The site on this acyl carrier protein from Nostocaceae posed a mixed chemical problem. Both ends of the chain met there, placing exposed hydrophobic side chains beside helices rich in amides and carboxylates. An antibody Fv had to cover the greasy groups while offering hydrogen bonds to the polar ones next door.

Target sequence: MTQQDIFNTVQAVVAKELANEQQKITLDANLIQDLGADYLDLIAMFQTLEDTFNTKIPHREAKQLVTVQQIVNYINQKVFI

Starting Fv: VH: EVQLQESGPSLVKPSQTLSLTCSVTGDSVTNGFWSWIRKFPGNKLEYMGYISHTGSTYYHPSLKSRISITRDTSKNQYYLQLNSVTTEDTATYYCASLQRPVWGAGTTVTVSS VL: DIVLTQSPATLSVTPGDSVSLSCRASQSINNNLHWYQQKSHESPRLLIKYASQLLSGIPSRFSGSGSGTDFTLSINSVETEDFGMYFCQQSNVSPQTFGGGTKLEIK

A model of the two together, with the target as the first chain:
Amino acid sequence: MTQQDIFNTVQAVVAKELANEQQKITLDANLIQDLGADYLDLIAMFQTLEDTFNTKIPHREAKQLVTVQQIVNYINQKVFI
Amino acid sequence: EVQLQESGPSLVKPSQTLSLTCSVTGDSVTNGFWSWIRKFPGNKLEYMGYISHTGSTYYHPSLKSRISITRDTSKNQYYLQLNSVTTEDTATYYCASLQRPVWGAGTTVTVSS
Amino acid sequence: DIVLTQSPATLSVTPGDSVSLSCRASQSINNNLHWYQQKSHESPRLLIKYASQLLSGIPSRFSGSGSGTDFTLSINSVETEDFGMYFCQQSNVSPQTFGGGTKLEIK
């Protein structure tokens, strides 16, 4: 799985879970400030990402992922190919 | 310890289907992403595709019309099928989990009359 | 498709020499560049992922650098067990591609 595939997949999950327009979900988009996520939205979104990519995203590490780019980079490292 | 081992014919005739098996031990084939990669004479490597934990597949665009990657979770195996082979498909075929990482030992397949 | 050009094709050295292997991408791949070693009759072995991250168990004489289009694998003080083929691989966009390889051989 390439970084572009990971971005496309993350973008779809974020759009669905945060009920946002796809065009707002850019790499530099902030989950809270730009996309309006609350605490429960973030829990649901990270749980969906864990299931989609077959990986764990511990809460301590998830808290550090505030932009779409940071999520993509984190998953790219975890799901190496 | 995760181990992968390729098995299948070493000789296939042109126009036939090449079928290879990857046997996985030490982890479930439903856990992670499982790839096929081949190395041509002259040391050229080609990423052929993968099967995911959900059974979803990715195929190299040049192979899309004739490749199939499947799995049998009860046997803990995944498979490569390459239809309508030519002599240009002569290569060493590897199964791999790039995520761990782990590679099989490789199996050499010659396509010849 | 992204073309990865490795140079030189062959590098002849004496054990103890320090060497650098080049991989150049036809377009930016950020840091999504990985280095493999393949010795005769063995499968590829991942050395470095994401340009510079050394895998556990790989000797510290191996290092990687670069981003964008120009990448380097460096080996400080080559050991006899280091001779073989070296490949770069990109995972930035599909299809994933490999370089043509550099053969590291004894002088």
């Amino acid at each position: 799985m390439t970084q572009q595939d990971i971005f496309n997949t993350v973008q779809a999950v974020v759009a669905k879970e945060l009920a946002n327009e796809q065009q707002k979900i850019t790499l530099d988009a902030n989950l809270i400030q730009d996309l309006g996520a609350d605490y429960l939205d973030l829990i649901a979104m990270f749980q969906t990402l864990e299931d989609t990519f077959n990986t764990k995203i511990p809460h301590r590490e998830a808290k550090q992922l505030v932009t779409v780019q940071q999520i993509v980079n984190y998953i790219n490292q975890k799901v190496f190919i | 310890e995760v181990q992968l081992q390729e098995s299948g014919p070493s000789l296939v005739k042109p126009s036939q289907t090449l079928s290879l098996t990857c046997s996985v031990t030490g982890d479930s084939v439903t856990n992670g992403f499982w790839s096929w990669i081949r190395k041509f004479p002259g040391n050229k490597l080609e990423y052929m595709g993968y099967i995911s934990h959900t059974g979803s597949t990715y195929y190299h665009p040049s192979l899309k019309s004739r490749i199939s990657i499947t799995r049998d979770t009860s046997k803990n195996q995944y498979y490569l099928q390459l239809n309508s082979v030519t002599t240009e498909d002569t290569a060493t075929y590897y199964c791999a989990s790039l995520q761990r990482p782990v590679w099989g030992a490789g199996t050499t397949v010659t396509v010849s009359s | 498709d992204i073309v990865l050009t490795q140079s030189p094709a062959t590098l002849s050295v004496t054990p103890g020499d320090s060497v650098s292997l080049s991989c150049r991408a036809s377009q930016s791949i950020n840091n999504n560049l990985h280095w493999y070693q393949q010795k005769s009759h063995e499968s590829p072995r991942l050395l470095i992922k994401y340009a510079s991250q050394l895998l556990s168990g790989i000797p510290s004489r191996f290092s990687g650098s670069g981003s964008g289009t120009d990448f380097t694998l460096s080996i400080n003080s080559v050991e006899t067990e280091d001779f073989g083929m070296y490949f770069c691989q990109q995972s930035n966009v599909s299809p994933q591609t490999f370089g043509g390889g550099t053969k590291l051989e004894i002088k």

All structures and outcomes here were predicted by a model, and none was tested experimentally. Binder residues carry the prefix VH or VL, and unprefixed residues belong to the target. Numbering runs sequentially along each chain rather than following an antibody scheme. Each design was made from the running best and compared with it, beginning with the starting Fv.

VL Ser91→Tyr, in CDR-L3, made binding far less likely, by the model. The serine had formed a backbone-to-backbone hydrogen bond with Gln3, and with tyrosine the Fv had no reliable placement on the target. Tyrosine has the same backbone groups, so the likely difficulty was fitting its ring where the chains approached so closely.

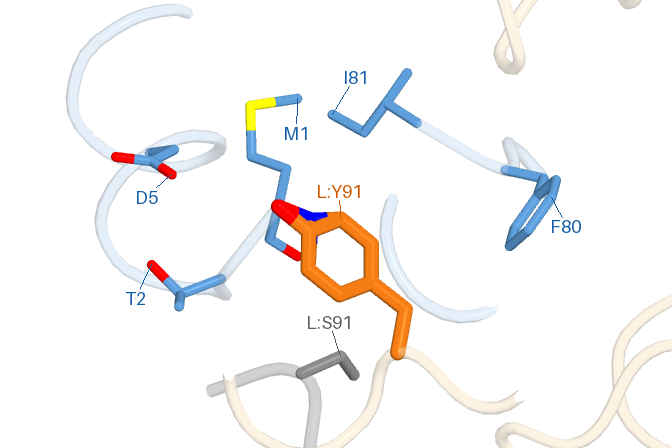
VL Ser91→Tyr near Met1, Thr2, Asp5, Phe80 and Ile81, with the old side chain in gray, the new one in orange and target residues in blue. Dashes in these pictures mark polar contacts in a single prediction; the description keeps to bonds found in a majority of the models.

With VL Tyr50→Ser, in CDR-L2, the Fv was predicted to bind far more weakly. The tyrosine had hydrogen-bonded to the backbone and side chain of Asn76 and lain against Asn76, Gln77 and Phe80. The model could not settle on a complex for serine, which kept a hydroxyl but was probably too short to reach this helix.

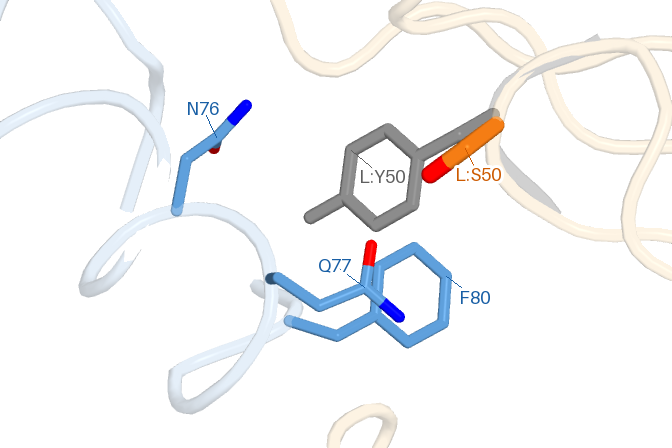
VL Tyr50→Ser, overlaid on the earlier design's pose, with Asn76, Gln77 and Phe80.

The CDR-L1 replacement VL His34→Asp also left the Fv far less likely to bind, by the model. The histidine had rested against Phe80, and no dependable binding geometry emerged without it. A short, charged carboxylate is a poor partner for a phenyl ring and is costly to bury.

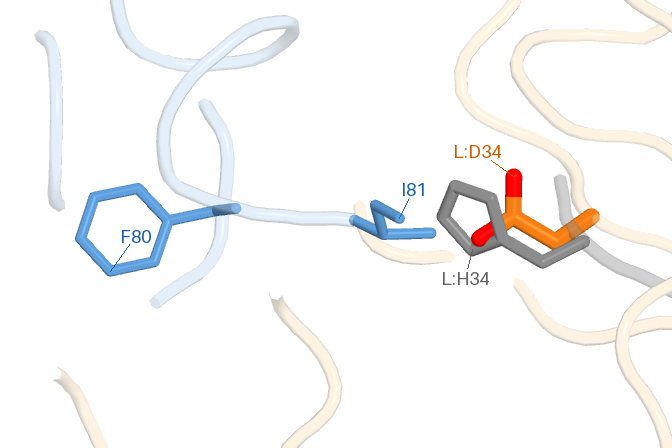
VL His34→Asp with Phe80 and Ile81.

VL Tyr50→His gave a design predicted to bind more tightly, and it became the running best. Histidine kept the hydrogen bond to the Asn76 backbone and the packing on Gln77, while giving up the tyrosine's other contacts. VH Leu98 now packed on Phe80. The smaller ring may have preserved the reach to the helix while letting Phe80 settle toward VH.

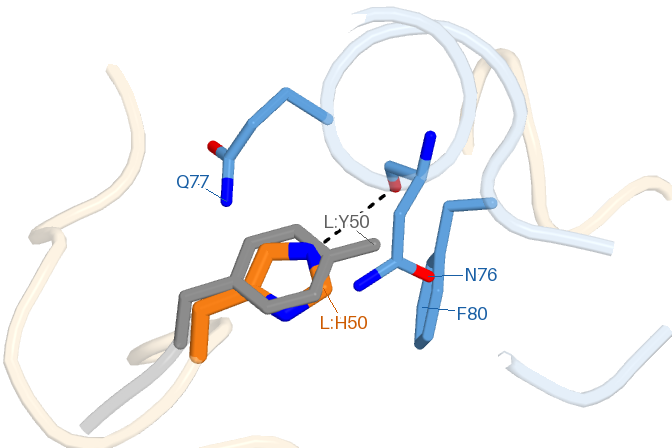
VL Tyr50→His with Asn76, Gln77 and Phe80.

Tried again on this background, VL His34→Asp was predicted to weaken binding greatly. The aspartate hardly reached Phe80, and the damage spread to Ile81, which lost its packing with VH Tyr50 and VH Leu98 and its backbone hydrogen bond to VL Gln96. A new contact between VL Val93 and Gln4 did not compensate. Supporting Phe80 apparently helped hold the whole C-terminal tail in place.

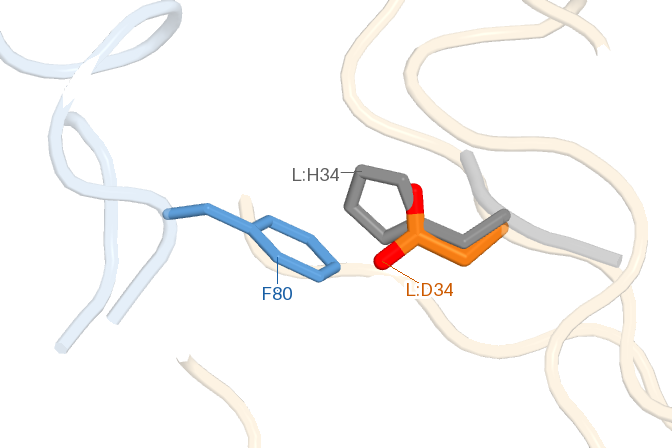
VL His34→Asp beside Phe80.

The model judged binding far less likely after VL Ser94→Gly, in CDR-L3. Serine had hydrogen-bonded to Asp5, whereas glycine only grazed Thr2. Removing the hydroxyl took a partner from the carboxylate, and glycine may also have loosened the loop.

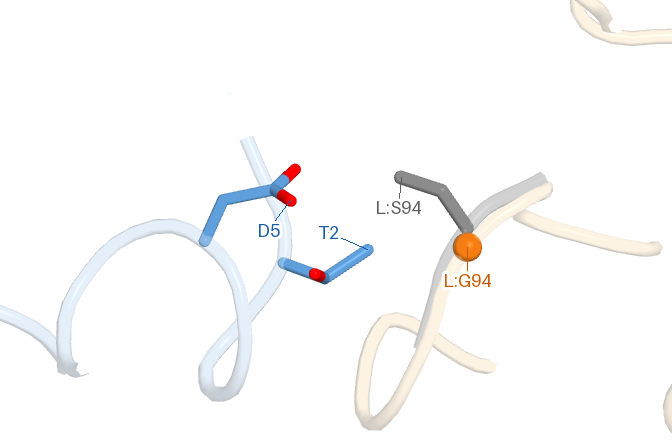
VL Ser94→Gly with Thr2 and Asp5.

VL Asn32→Ile, in CDR-L1, was predicted to bind much more weakly. The asparagine had packed on Gln3 and hydrogen-bonded to both Gln3 and Asn76, bridging the target's first and last helices. Isoleucine is similar in size but its side chain cannot make those bonds, which probably explained why the complex became uncertain.

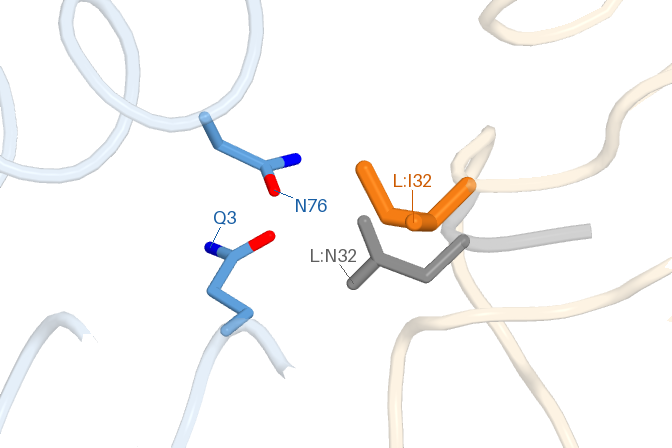
VL Asn32→Ile with Gln3 and Asn76.

A design carrying VL Ser94→Ile was far less likely to bind, by the model. It had no trustworthy pose, and its branched hydrocarbon could not replace the serine's hydrogen bond to Asp5. Since both a smaller and a larger residue had fared badly, the missing hydroxyl was the simplest shared explanation.

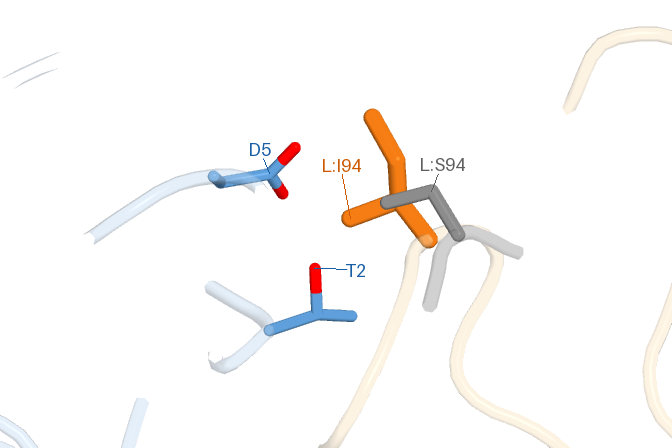
VL Ser94→Ile, overlaid on the earlier design's pose, with Thr2 and Asp5.

Together, VH Leu98→Tyr in CDR-H3 and VL Val93→Gln in CDR-L3 weakened predicted binding. The leucine had packed on Phe80 and Ile81, but tyrosine scarcely met either, and VH Gln99 lost its backbone hydrogen bond with Phe80. The new glutamine packed on Gln4, where valine had only brushed Thr2 and Gln4. VH His53 also gained contact with Thr52, and VL Gln96 with Thr2. A looser hold on the tail plausibly outweighed these gains, though the replacements were not tested separately.

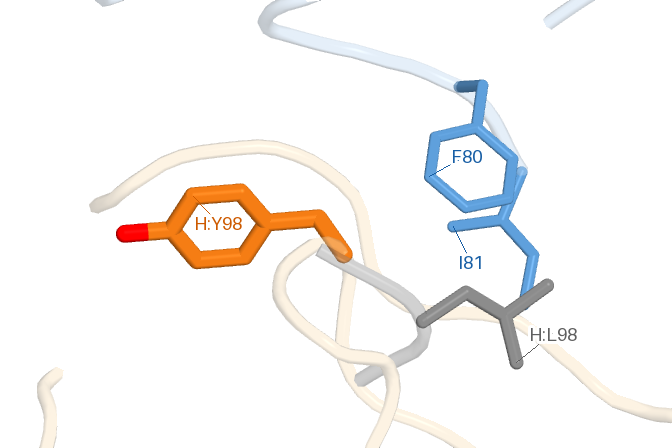
VH Leu98→Tyr with Phe80 and Ile81.

Predicted binding became far weaker with VH Tyr50→Ala, in CDR-H2. The tyrosine had covered Met1 and Ile81, the target's terminal residues, while alanine made no lasting contact. VH Leu98 also came off Phe80. VH Tyr58 picked up Met1, and VH His53 gained a hydrogen bond to the Thr52 backbone and packing on Phe53, but these evidently could not stand in for a broad aromatic face.

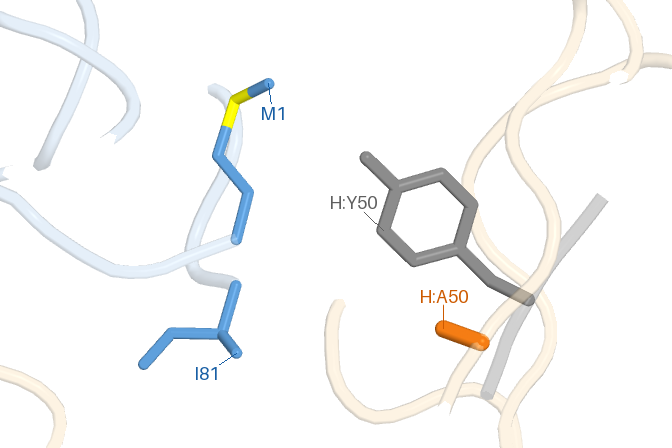
VH Tyr50→Ala with Met1 and Ile81.

Pairing VH Leu98→Tyr with VL Ser94→Pro made the Fv far less likely to bind, by the model. The original residues had packed on Phe80 and Ile81 and hydrogen-bonded to Asp5, respectively, and the new pair yielded no credible complex. Proline lacks the hydroxyl and constrains the backbone, so it fitted the pattern at VL position 94, but its share of the loss could not be isolated.

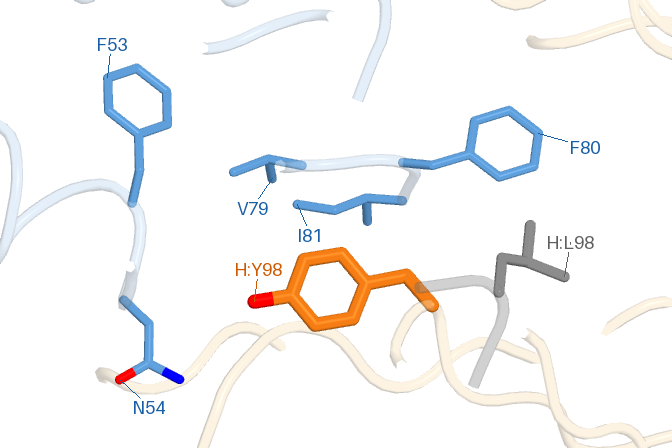
VH Leu98→Tyr, overlaid on the earlier design's pose, with Phe53, Asn54, Val79, Phe80 and Ile81.

For VL His50→Asn, the prediction was much weaker binding. The histidine had bonded to the Asn76 backbone and packed on Gln77, and with asparagine the model found no convincing arrangement. Asparagine can donate a hydrogen bond, but like serine it may have been too short here.

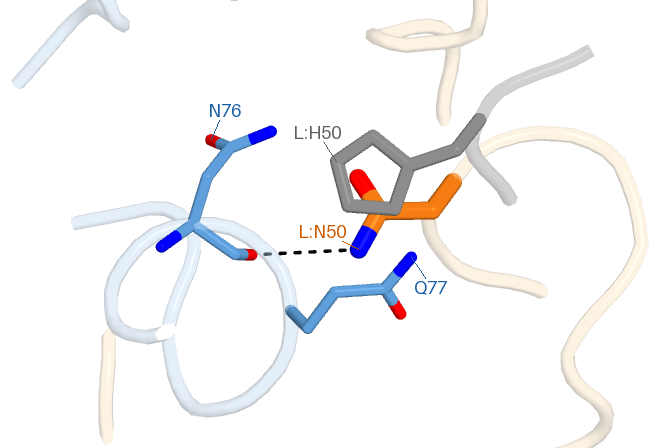
VL His50→Asn with Asn76 and Gln77.

VH His53→Asn, in CDR-H2, was predicted to bind more weakly. Histidine had hydrogen-bonded to the Asp51 backbone and packed on Asn54, where a helix gave way to a loop. Asparagine instead bonded to and packed on Thr52. It still found a polar partner, but apparently a less useful one.

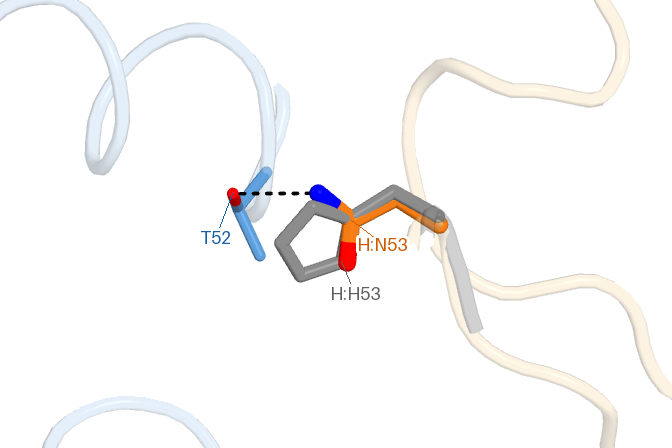
VH His53→Asn beside Thr52, with the old binder overlaid on the new pose.

VH Gly32→Gln, in CDR-H1, made binding more likely, by the model, and this design became the running best. Old and new residues alike made only marginal contact with Asn54. The neighbouring VH Asn31 switched from a side-chain hydrogen bond with Asn54 to one involving backbone. Replacing glycine may have steadied the loop, but the contacts did not clearly explain the gain.

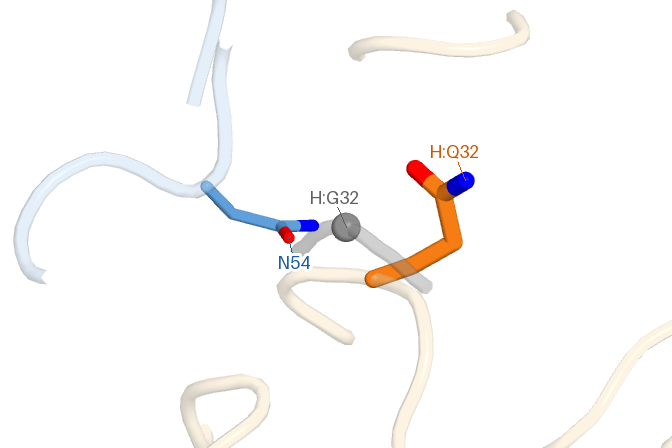
VH Gly32→Gln beside Asn54.

With VH His53→Leu, far weaker binding was predicted. Leucine could not make the histidine's hydrogen bond to the Asp51 backbone, and it packed on Thr9 as the pose shifted. VH Asn31 lost its bond to Asn54, while VH Phe33 and VH Tyr50 left Met1 for Asp5, and VH Tyr47 bonded to the Ile81 backbone. Alongside the milder loss with asparagine, this suggested that a polar contact here helped orient the Fv.

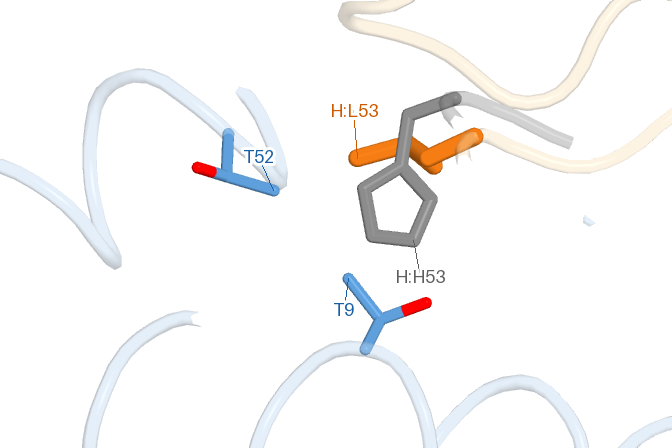
VH His53→Leu with Thr9 and Thr52, with the old binder overlaid on the new pose.

The combination of VH Tyr50→Trp and VL Asn30→Ser, the latter in CDR-L1, was predicted to bind more tightly and became the running best. Tryptophan kept the packing on Met1 and Ile81, and the framework residue VH Tyr47 now packed on Ile81 too. The asparagine had only skimmed Gln3, and the serine had no persistent contact. A larger aromatic surface would suit the hydrophobic termini and agree with the alanine result, although neither replacement could be credited alone.

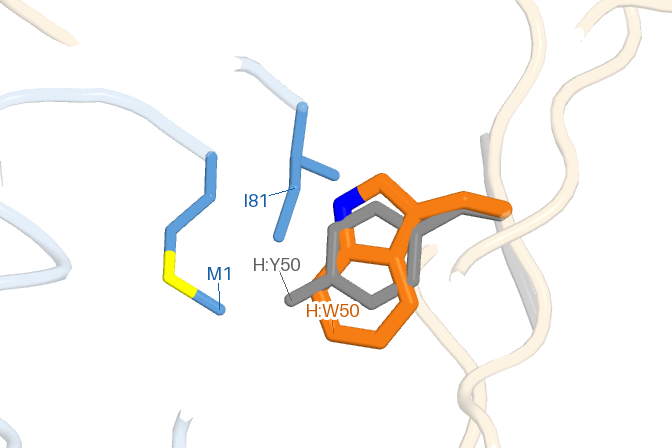
VH Tyr50→Trp with Met1 and Ile81.

VL His50→Gln left predicted binding about the same, and the running best stood. Histidine had bonded to the Asn76 backbone and packed on Asn76 and Gln77, while glutamine made only light contact with them. The contacts did not explain this tolerance. Glutamine's extra length may have filled space that serine and asparagine could not, or the replacements adopted since those designs may have made the position less critical.

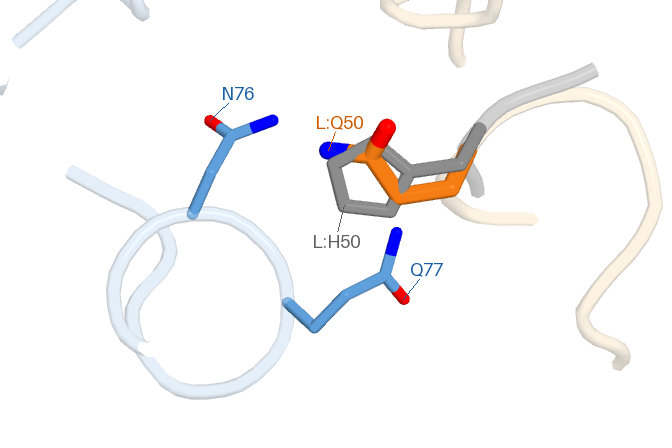
VL His50→Gln with Asn76 and Gln77.

The best design overall carried VL Tyr50→His, VH Gly32→Gln, VH Tyr50→Trp and VL Asn30→Ser. By the model, it was far more likely to bind than the starting Fv, and its interface was predicted with confidence.

Final Fv: VH: EVQLQESGPSLVKPSQTLSLTCSVTGDSVTNQFWSWIRKFPGNKLEYMGWISHTGSTYYHPSLKSRISITRDTSKNQYYLQLNSVTTEDTATYYCASLQRPVWGAGTTVTVSS VL: DIVLTQSPATLSVTPGDSVSLSCRASQSISNNLHWYQQKSHESPRLLIKHASQLLSGIPSRFSGSGSGTDFTLSINSVETEDFGMYFCQQSNVSPQTFGGGTKLEIK

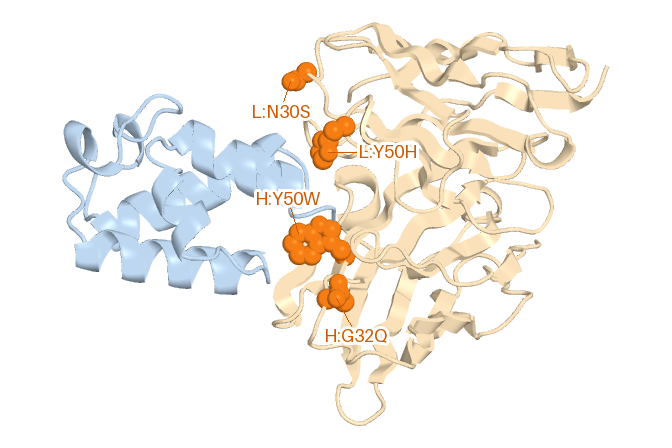
The whole final complex, with the target in pale blue, the binder in pale orange and side chains that differ from the start as orange spheres.

The predictions favored a binder that enclosed Met1, Phe80 and Ile81 with rings and aliphatic side chains. That meant a large aromatic at VH 50, leucine at VH 98 and histidine at VL 34, supported by VH Phe33, VH Tyr47, VL Leu46 and VL Lys49. VH Gln99 and VL Gln96 secured the tail's backbone.

Around that patch, the model preferred well-placed polar groups: a small serine at VL 91, a hydroxyl at VL 94 for Asp5, an amide at VL 32 for Gln3 and Asn76, and histidine at VH 53 for the Asp51 backbone. VL 50 did best with histidine or glutamine, and VH 32 did better with glutamine than glycine. The predictions weighed against a carboxylate beside Phe80, a bulky ring at VL 91, short side chains at position 50 of either chain, hydrocarbons in place of the hydrogen-bonding residues and, less certainly, tyrosine at VH 98.